A nanobody against a DUF7344 protein, substitution by substitution

Our starting design is a nanobody that sits against a largely helical face of a DUF7344 domain-containing protein from Halobacteriales, touching it with all three CDR loops and part of the framework. Every structure and every verdict on binding here comes from computation, with nothing measured.

Here is the target, possibly one domain of the full protein: MVDRLFEAMSNTQRRRVLVALLERDSREDVPIPEAVHTGEKTLTGLRREMHHSHLPKLEAMGYVRWDQDSQTVTRGPQFEEIAPLLQLLLTNEDALPDEFP

And here is the starting nanobody: QVQLVESGGGLVQPGGSLRLSCAASGSPVSKLNMGWYRQAPGEQRESVASMLSARYTHYADSVKGRFTISRDNAKNTVALQMNSLKPEDTAVYYCHARKDRYGGDQDYWGQGTQVTVSS

We number each chain sequentially, without an antibody scheme. In CDR2, Leu52 and Tyr56 cover a hydrophobic patch formed by the target's Val19, Leu22 and Leu90, while His58 lies against its Glu23 and Arg24. CDR3 runs along the target helix bearing Glu80, Pro84 and Gln87. Framework residues Tyr37 and Arg45 hydrogen-bond to the target loop at Asp25 and Arg27. Each mutant is built from, and compared with, the best design so far, which we call the template. Substitutions are always in the nanobody.

We begin with His58Asn in CDR2. If this substitution is made, the nanobody is predicted to bind much worse. The histidine rests on the target's Glu23 and Arg24 and hydrogen-bonds to Glu28. The mutant has no reliable placement, so we can only infer that the shorter asparagine fails to do both jobs.

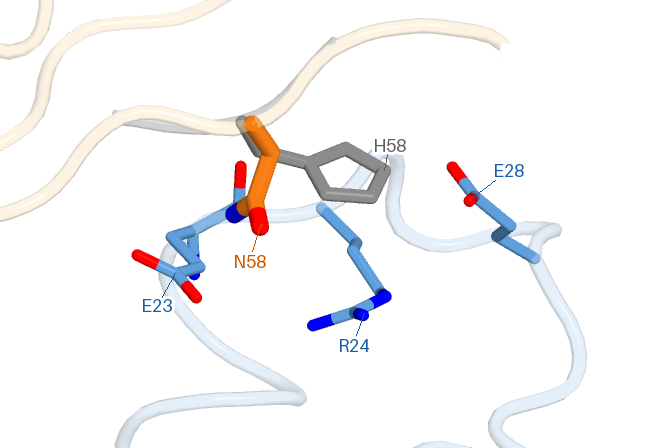
His58Asn is overlaid on the template's pose near target Glu23, Arg24 and Glu28, with the old side chain gray, the new one orange and the target's residues blue. In every panel, a dashed line is a polar contact in that particular model; only those that persist from model to model count as bonds in the text.

Now take Ser50Tyr in CDR2 with Asp105Glu in CDR3. Assuming the nanobody acquires both, we expect a far less stable complex. Ser50 hydrogen-bonds to the backbone of the target's Glu23, and Asp105 sits near the similarly charged Glu80. Tyrosine adds bulk and glutamate keeps the negative charge, but the mutant's position is uncertain and we cannot divide the blame.

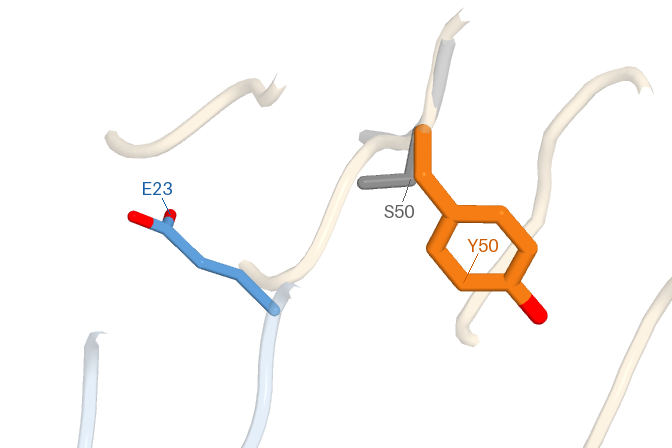
Ser50Tyr is overlaid on the template's pose beside target Glu23.

Next come Lys31Thr in CDR1 and Asp100Tyr in CDR3. In the model, this variant looks like a better binder than the template. Thr31 gives up the lysine's hydrogen bond to the target's Asn92 and only grazes Gln87 and Thr91. Tyr100 keeps the aspartate's contacts with Ala83, Pro84 and Gln87, reaches Leu22 and hydrogen-bonds to Arg75. Elsewhere, the nanobody's Asn33 gains a bond to the target's Leu22 backbone, while its Leu52 leaves Gln87. A ring with a polar tip plausibly suits this mixed surface, though neither substitution is tested alone. Both enter the template.

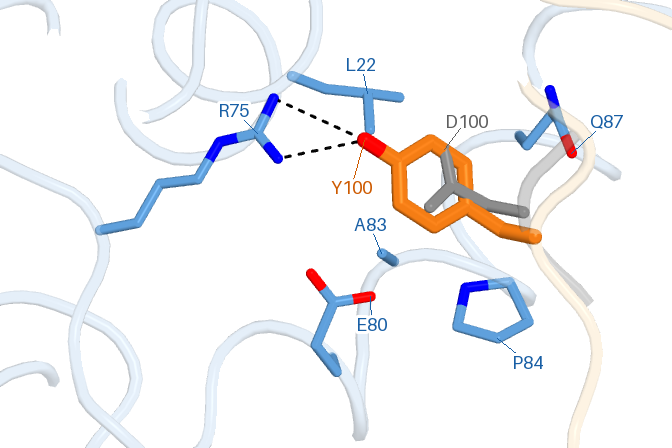
Asp100Tyr is shown with target Leu22, Arg75, Glu80, Ala83, Pro84 and Gln87.

We then pair Tyr56Asp with Tyr100Gln. Next to the template, this mutant is predicted to bind much worse. Tyr56 lies against the target's Val19, Leu90, Glu93 and Pro101 and bonds to the backbone of its Phe100. Both that ring and the one in CDR3 are now gone, and no dependable pose emerges. Lost packing is a likely cause, and an aspartate near Glu93 may add repulsion.

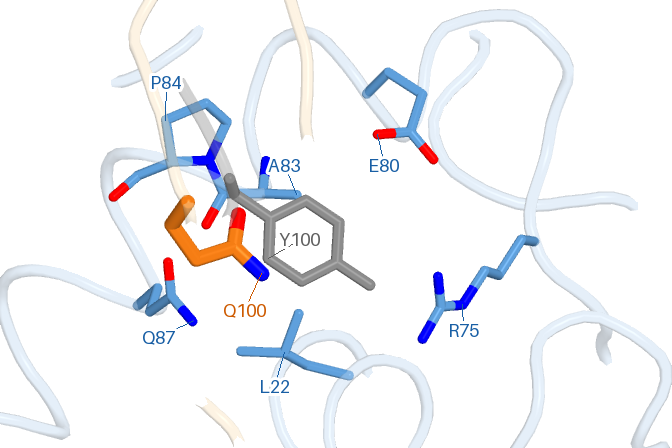
Tyr100Gln is overlaid on the template's pose among target Leu22, Arg75, Pro84 and Gln87.

Here is Ser50Tyr by itself. This variant loses a great deal of predicted affinity. In place of the serine's bond to the target's Glu23 backbone, we have a complex the model cannot settle. So this substitution is damaging without Asp105Glu, probably because a ring cannot fit where a small hydroxyl approaches the main chain.

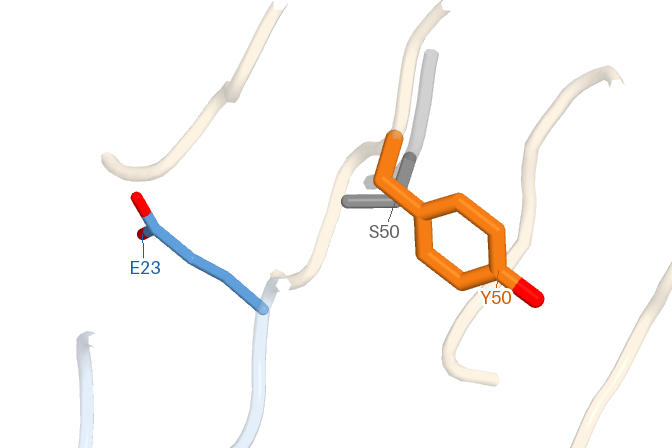
Ser50Tyr is shown next to target Glu23.

Consider Leu52Asn with Arg98His. With these substitutions, predicted affinity drops sharply. Leu52 covers the target's Leu22 and Leu90, and the nanobody's Arg98, in CDR3, bonds through its backbone to Gln87. A polar amide seems a poor partner for leucines, but with no trustworthy pose we cannot separate its effect from the histidine's.

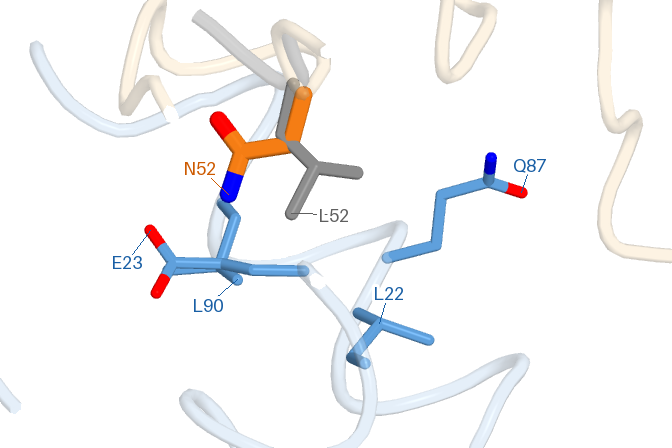
Leu52Asn is overlaid on the template's pose near target Leu22, Glu23, Gln87 and Leu90.

In CDR1 we have Ser30Asn and Asn33Phe. If both are made, the nanobody is expected to bind about equally well. Position 30 just brushes the target's Thr91 either way. Phe33 trades the asparagine's bond to the Leu22 backbone for packing against Leu22, Gln87 and Leu90, and the nanobody's Leu52 picks up the target's Glu23. The gains and losses may simply cancel, and we keep the template.

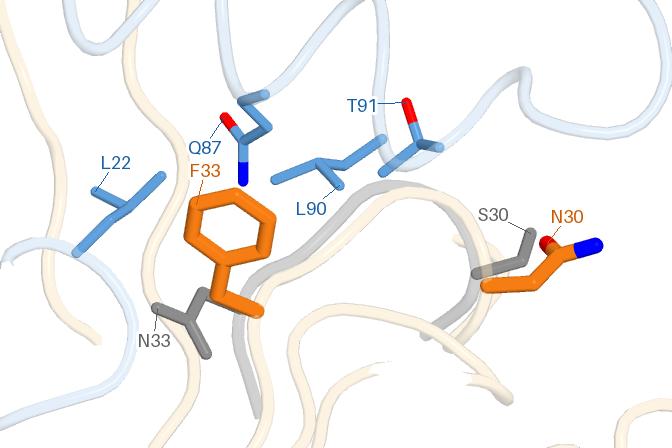
Asn33Phe and Ser30Asn are shown with target Leu22, Gln87, Leu90 and Thr91.

Back in CDR2, we try Ala54Tyr. Assuming this substitution, the modelled complex is much less stable. The alanine makes only glancing contact with the target's Glu93, and the mutant cannot be placed with confidence. Perhaps the ring crowds the target or distorts the loop, but the contacts do not tell us.

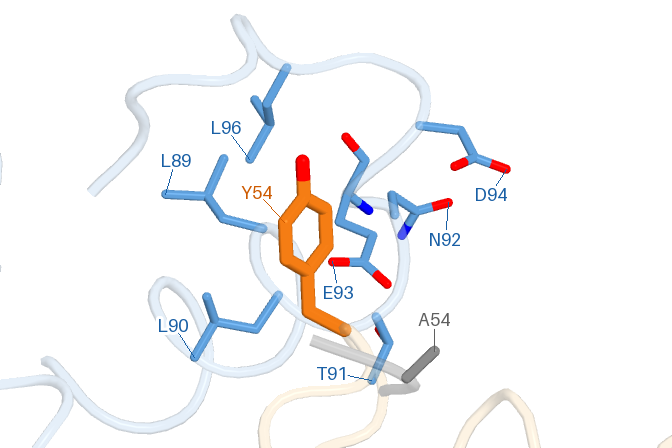
Ala54Tyr is overlaid on the template's pose beside the target stretch from Leu89 to Leu96.

Next door are Leu52Ile and Ser53Lys. Together they look like a far worse binder in the prediction. Leu52 sits on the target's Leu22 and Leu90, and Ser53 hydrogen-bonds to Glu93. Lysine might seem a natural partner for that glutamate, yet the model finds no convincing arrangement. This pair alone cannot tell us which substitution is responsible.

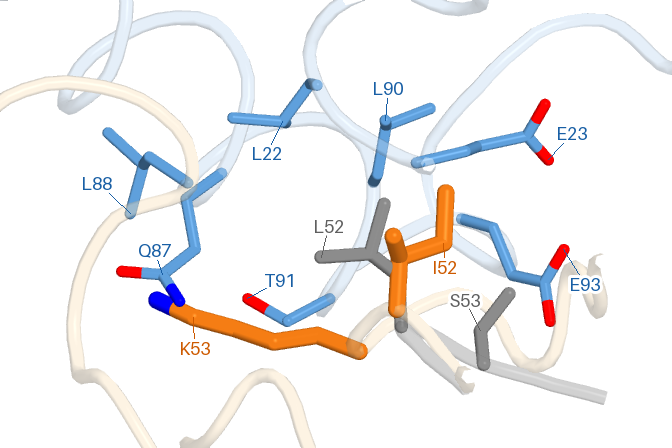
Leu52Ile and Ser53Lys are overlaid on the template's pose near target Leu22, Leu90 and Glu93.

Now Asp105Ser, in CDR3. Next to the template, this variant is predicted to bind better. The aspartate hardly meets the target's Glu80, whereas the serine hydrogen-bonds to it. The likely explanation is that a neutral donor can engage a carboxylate that another acid would repel. Ser105 joins the template.

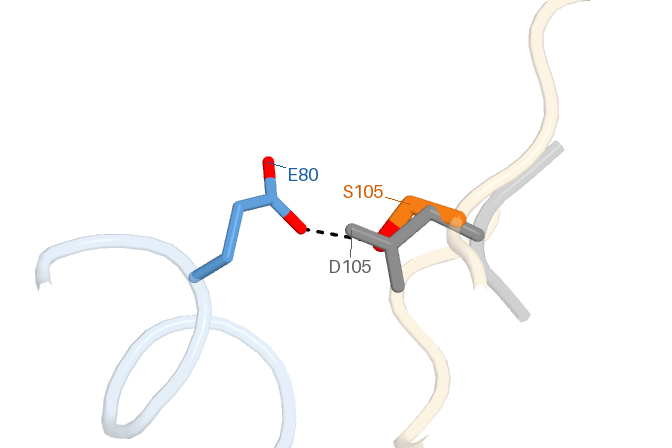
Asp105Ser is shown beside target Glu80.

We turn to Tyr100Val. This variant loses much of its computed affinity. Valine still touches the target's Pro84 and Gln87, but loses Leu22, Glu80 and Ala83, along with the bonds to Arg75 and Gln87. The nanobody's Arg98 also lets go of Gln87, and its Tyr102 of Glu81. New contacts from its Asn33 and Leu52 evidently do not compensate. We infer that tyrosine's reach and hydroxyl help seat the whole CDR3 loop.

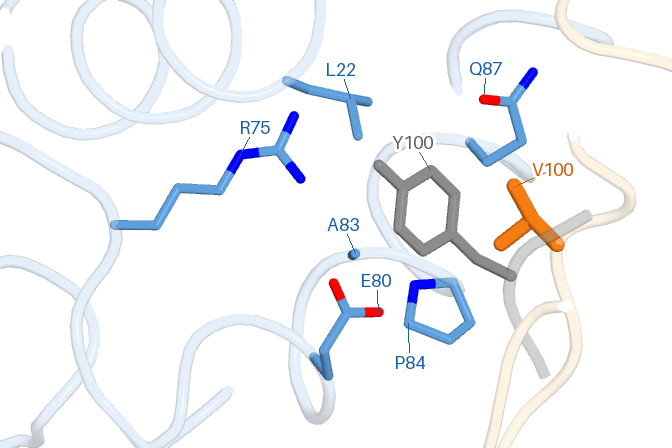
Tyr100Val is shown among target Leu22, Arg75, Glu80, Ala83, Pro84 and Gln87.

His58Asn returns, with Tyr102Arg in CDR3. With this pair, expected affinity falls steeply. Asn58 stays against the target's Glu23 and Arg24 but lacks the bond to Glu28. Tyr102 lies on Glu81 and Pro84 and bonds to the Glu81 backbone, whereas arginine merely skims Met1 and Pro84. Both sites lose contacts, so either could contribute.

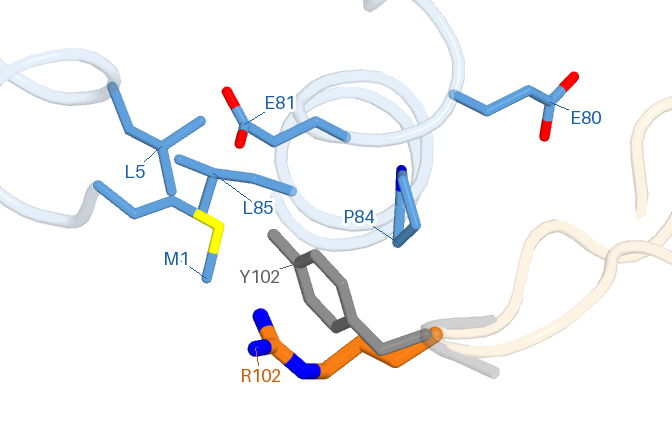
Tyr102Arg is shown with target Met1, Glu80, Glu81 and Pro84.

We also combine His58Asn with Gly103Arg. If these are made, the nanobody should bind far worse, by prediction. Asn58 now has only faint contact with the target's Glu23, Arg24 and Glu28. Position 103 makes no lasting contact as glycine or arginine, but neighbouring Tyr102 loses its bond to the target's Glu81 backbone. Again, the arginine's share is not isolated.

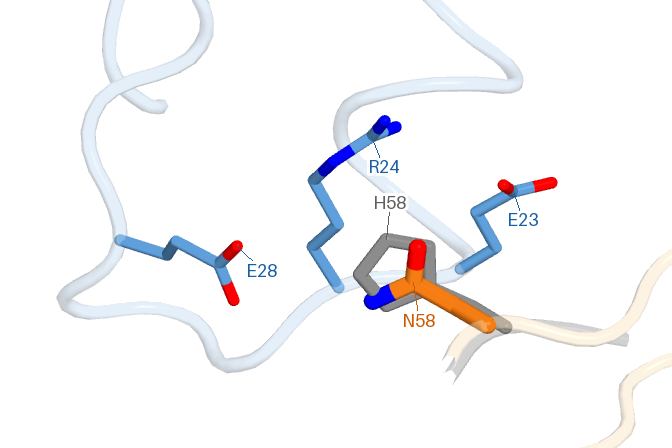
His58Asn is shown with target Glu23, Arg24 and Glu28.

What about the longer amide, His58Gln? With it, the computed complex is much less stable. Glutamine keeps the packing against the target's Glu23 and Arg24, but bonds to Glu23 instead of Glu28. The nanobody's Arg45 loses its bond to Arg27, and its Arg55 no longer rests on Glu93. Neither amide reproduces the Glu28 bond, which suggests that histidine's particular geometry matters.

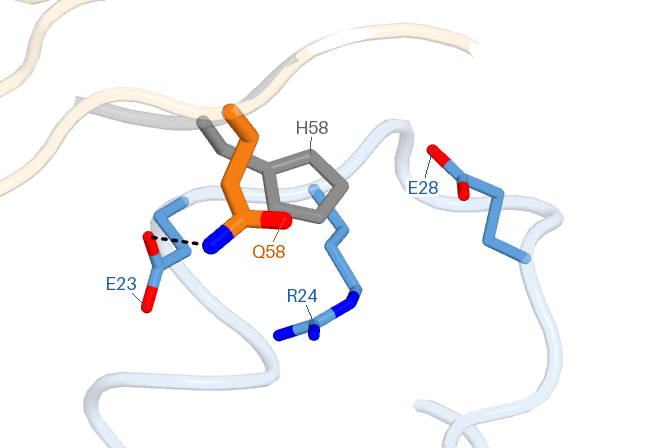
His58Gln is shown with target Glu23, Arg24 and Glu28.

Now we take Leu52Ile alone. The model makes it look like a better binder than the template. Isoleucine keeps the target's Leu22 and Leu90 and adds Glu23. Meanwhile, the nanobody's Asn33 bonds to Gln87, and its Ser53 to the Leu90 backbone. Moving the branch point seems to let the loop seat more snugly. That casts suspicion on Ser53Lys in the earlier pair, although the template has since changed. We carry Ile52 forward.

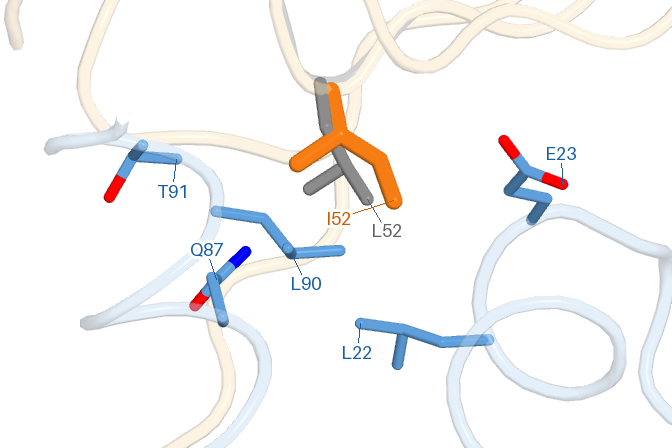
Leu52Ile is shown with target Leu22, Glu23, Gln87, Leu90 and Thr91.

Then comes Ser30Ile in CDR1. This variant suffers a large loss of predicted affinity. Both side chains scarcely reach the target's Thr91, so the local contacts do not explain it. Farther away, the nanobody's Asn33 and Arg98 lose their bonds to Gln87, and its Ser53 loses the Leu90 backbone. Since asparagine is tolerated here in an earlier pair, a branched hydrophobic residue may be shifting the loop.

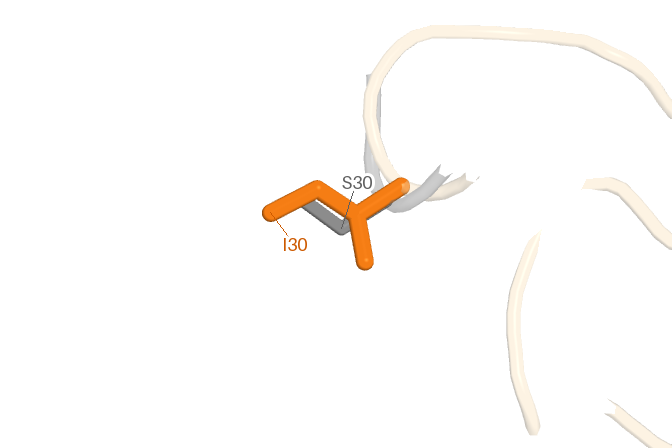
Ser30Ile is shown with no target residue near enough to draw.

Our best design therefore carries Lys31Thr, Leu52Ile, Asp100Tyr and Asp105Ser. It is predicted to bind far better than the start, with a confidently modelled interface.

Here is its sequence: QVQLVESGGGLVQPGGSLRLSCAASGSPVSTLNMGWYRQAPGEQRESVASMISARYTHYADSVKGRFTISRDNAKNTVALQMNSLKPEDTAVYYCHARKYRYGGSQDYWGQGTQVTVSS

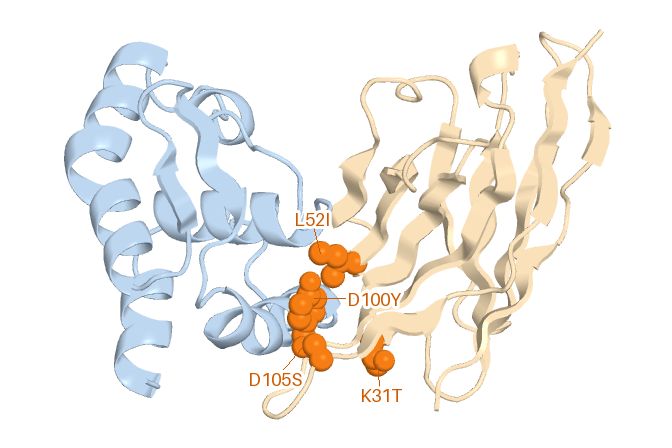
The final complex has the target in pale blue, the nanobody in pale orange and the side chains that differ from the start as orange spheres.

So what does this target want? The predictions favor hydrophobic cover for its Val19, Leu22 and Leu90, supplied by isoleucine at nanobody position 52 and tyrosine at 56. They favor tyrosine at 100, spanning the target's Leu22, Pro84 and Arg75, and histidine at 58, reaching its Glu28. Small hydroxyl side chains suit position 50, against the target's Glu23 backbone, and 105, facing its Glu80. Ser53, Arg55, Arg98 and Tyr102 also carry the nanobody's side of the modelled interface, the arginines forming salt bridges with the target's Glu93 and Glu80, though none is changed alone.

The predictions argue against bulky rings at 50 and 54, amides at 58, valine at 100, isoleucine at 30 and an acid at 105. And although the surface is rich in glutamates, no mutant that adds a lysine or arginine comes out ahead. Those all carry a second substitution, but they give us no reason to prefer added charge over a well-fitting side chain.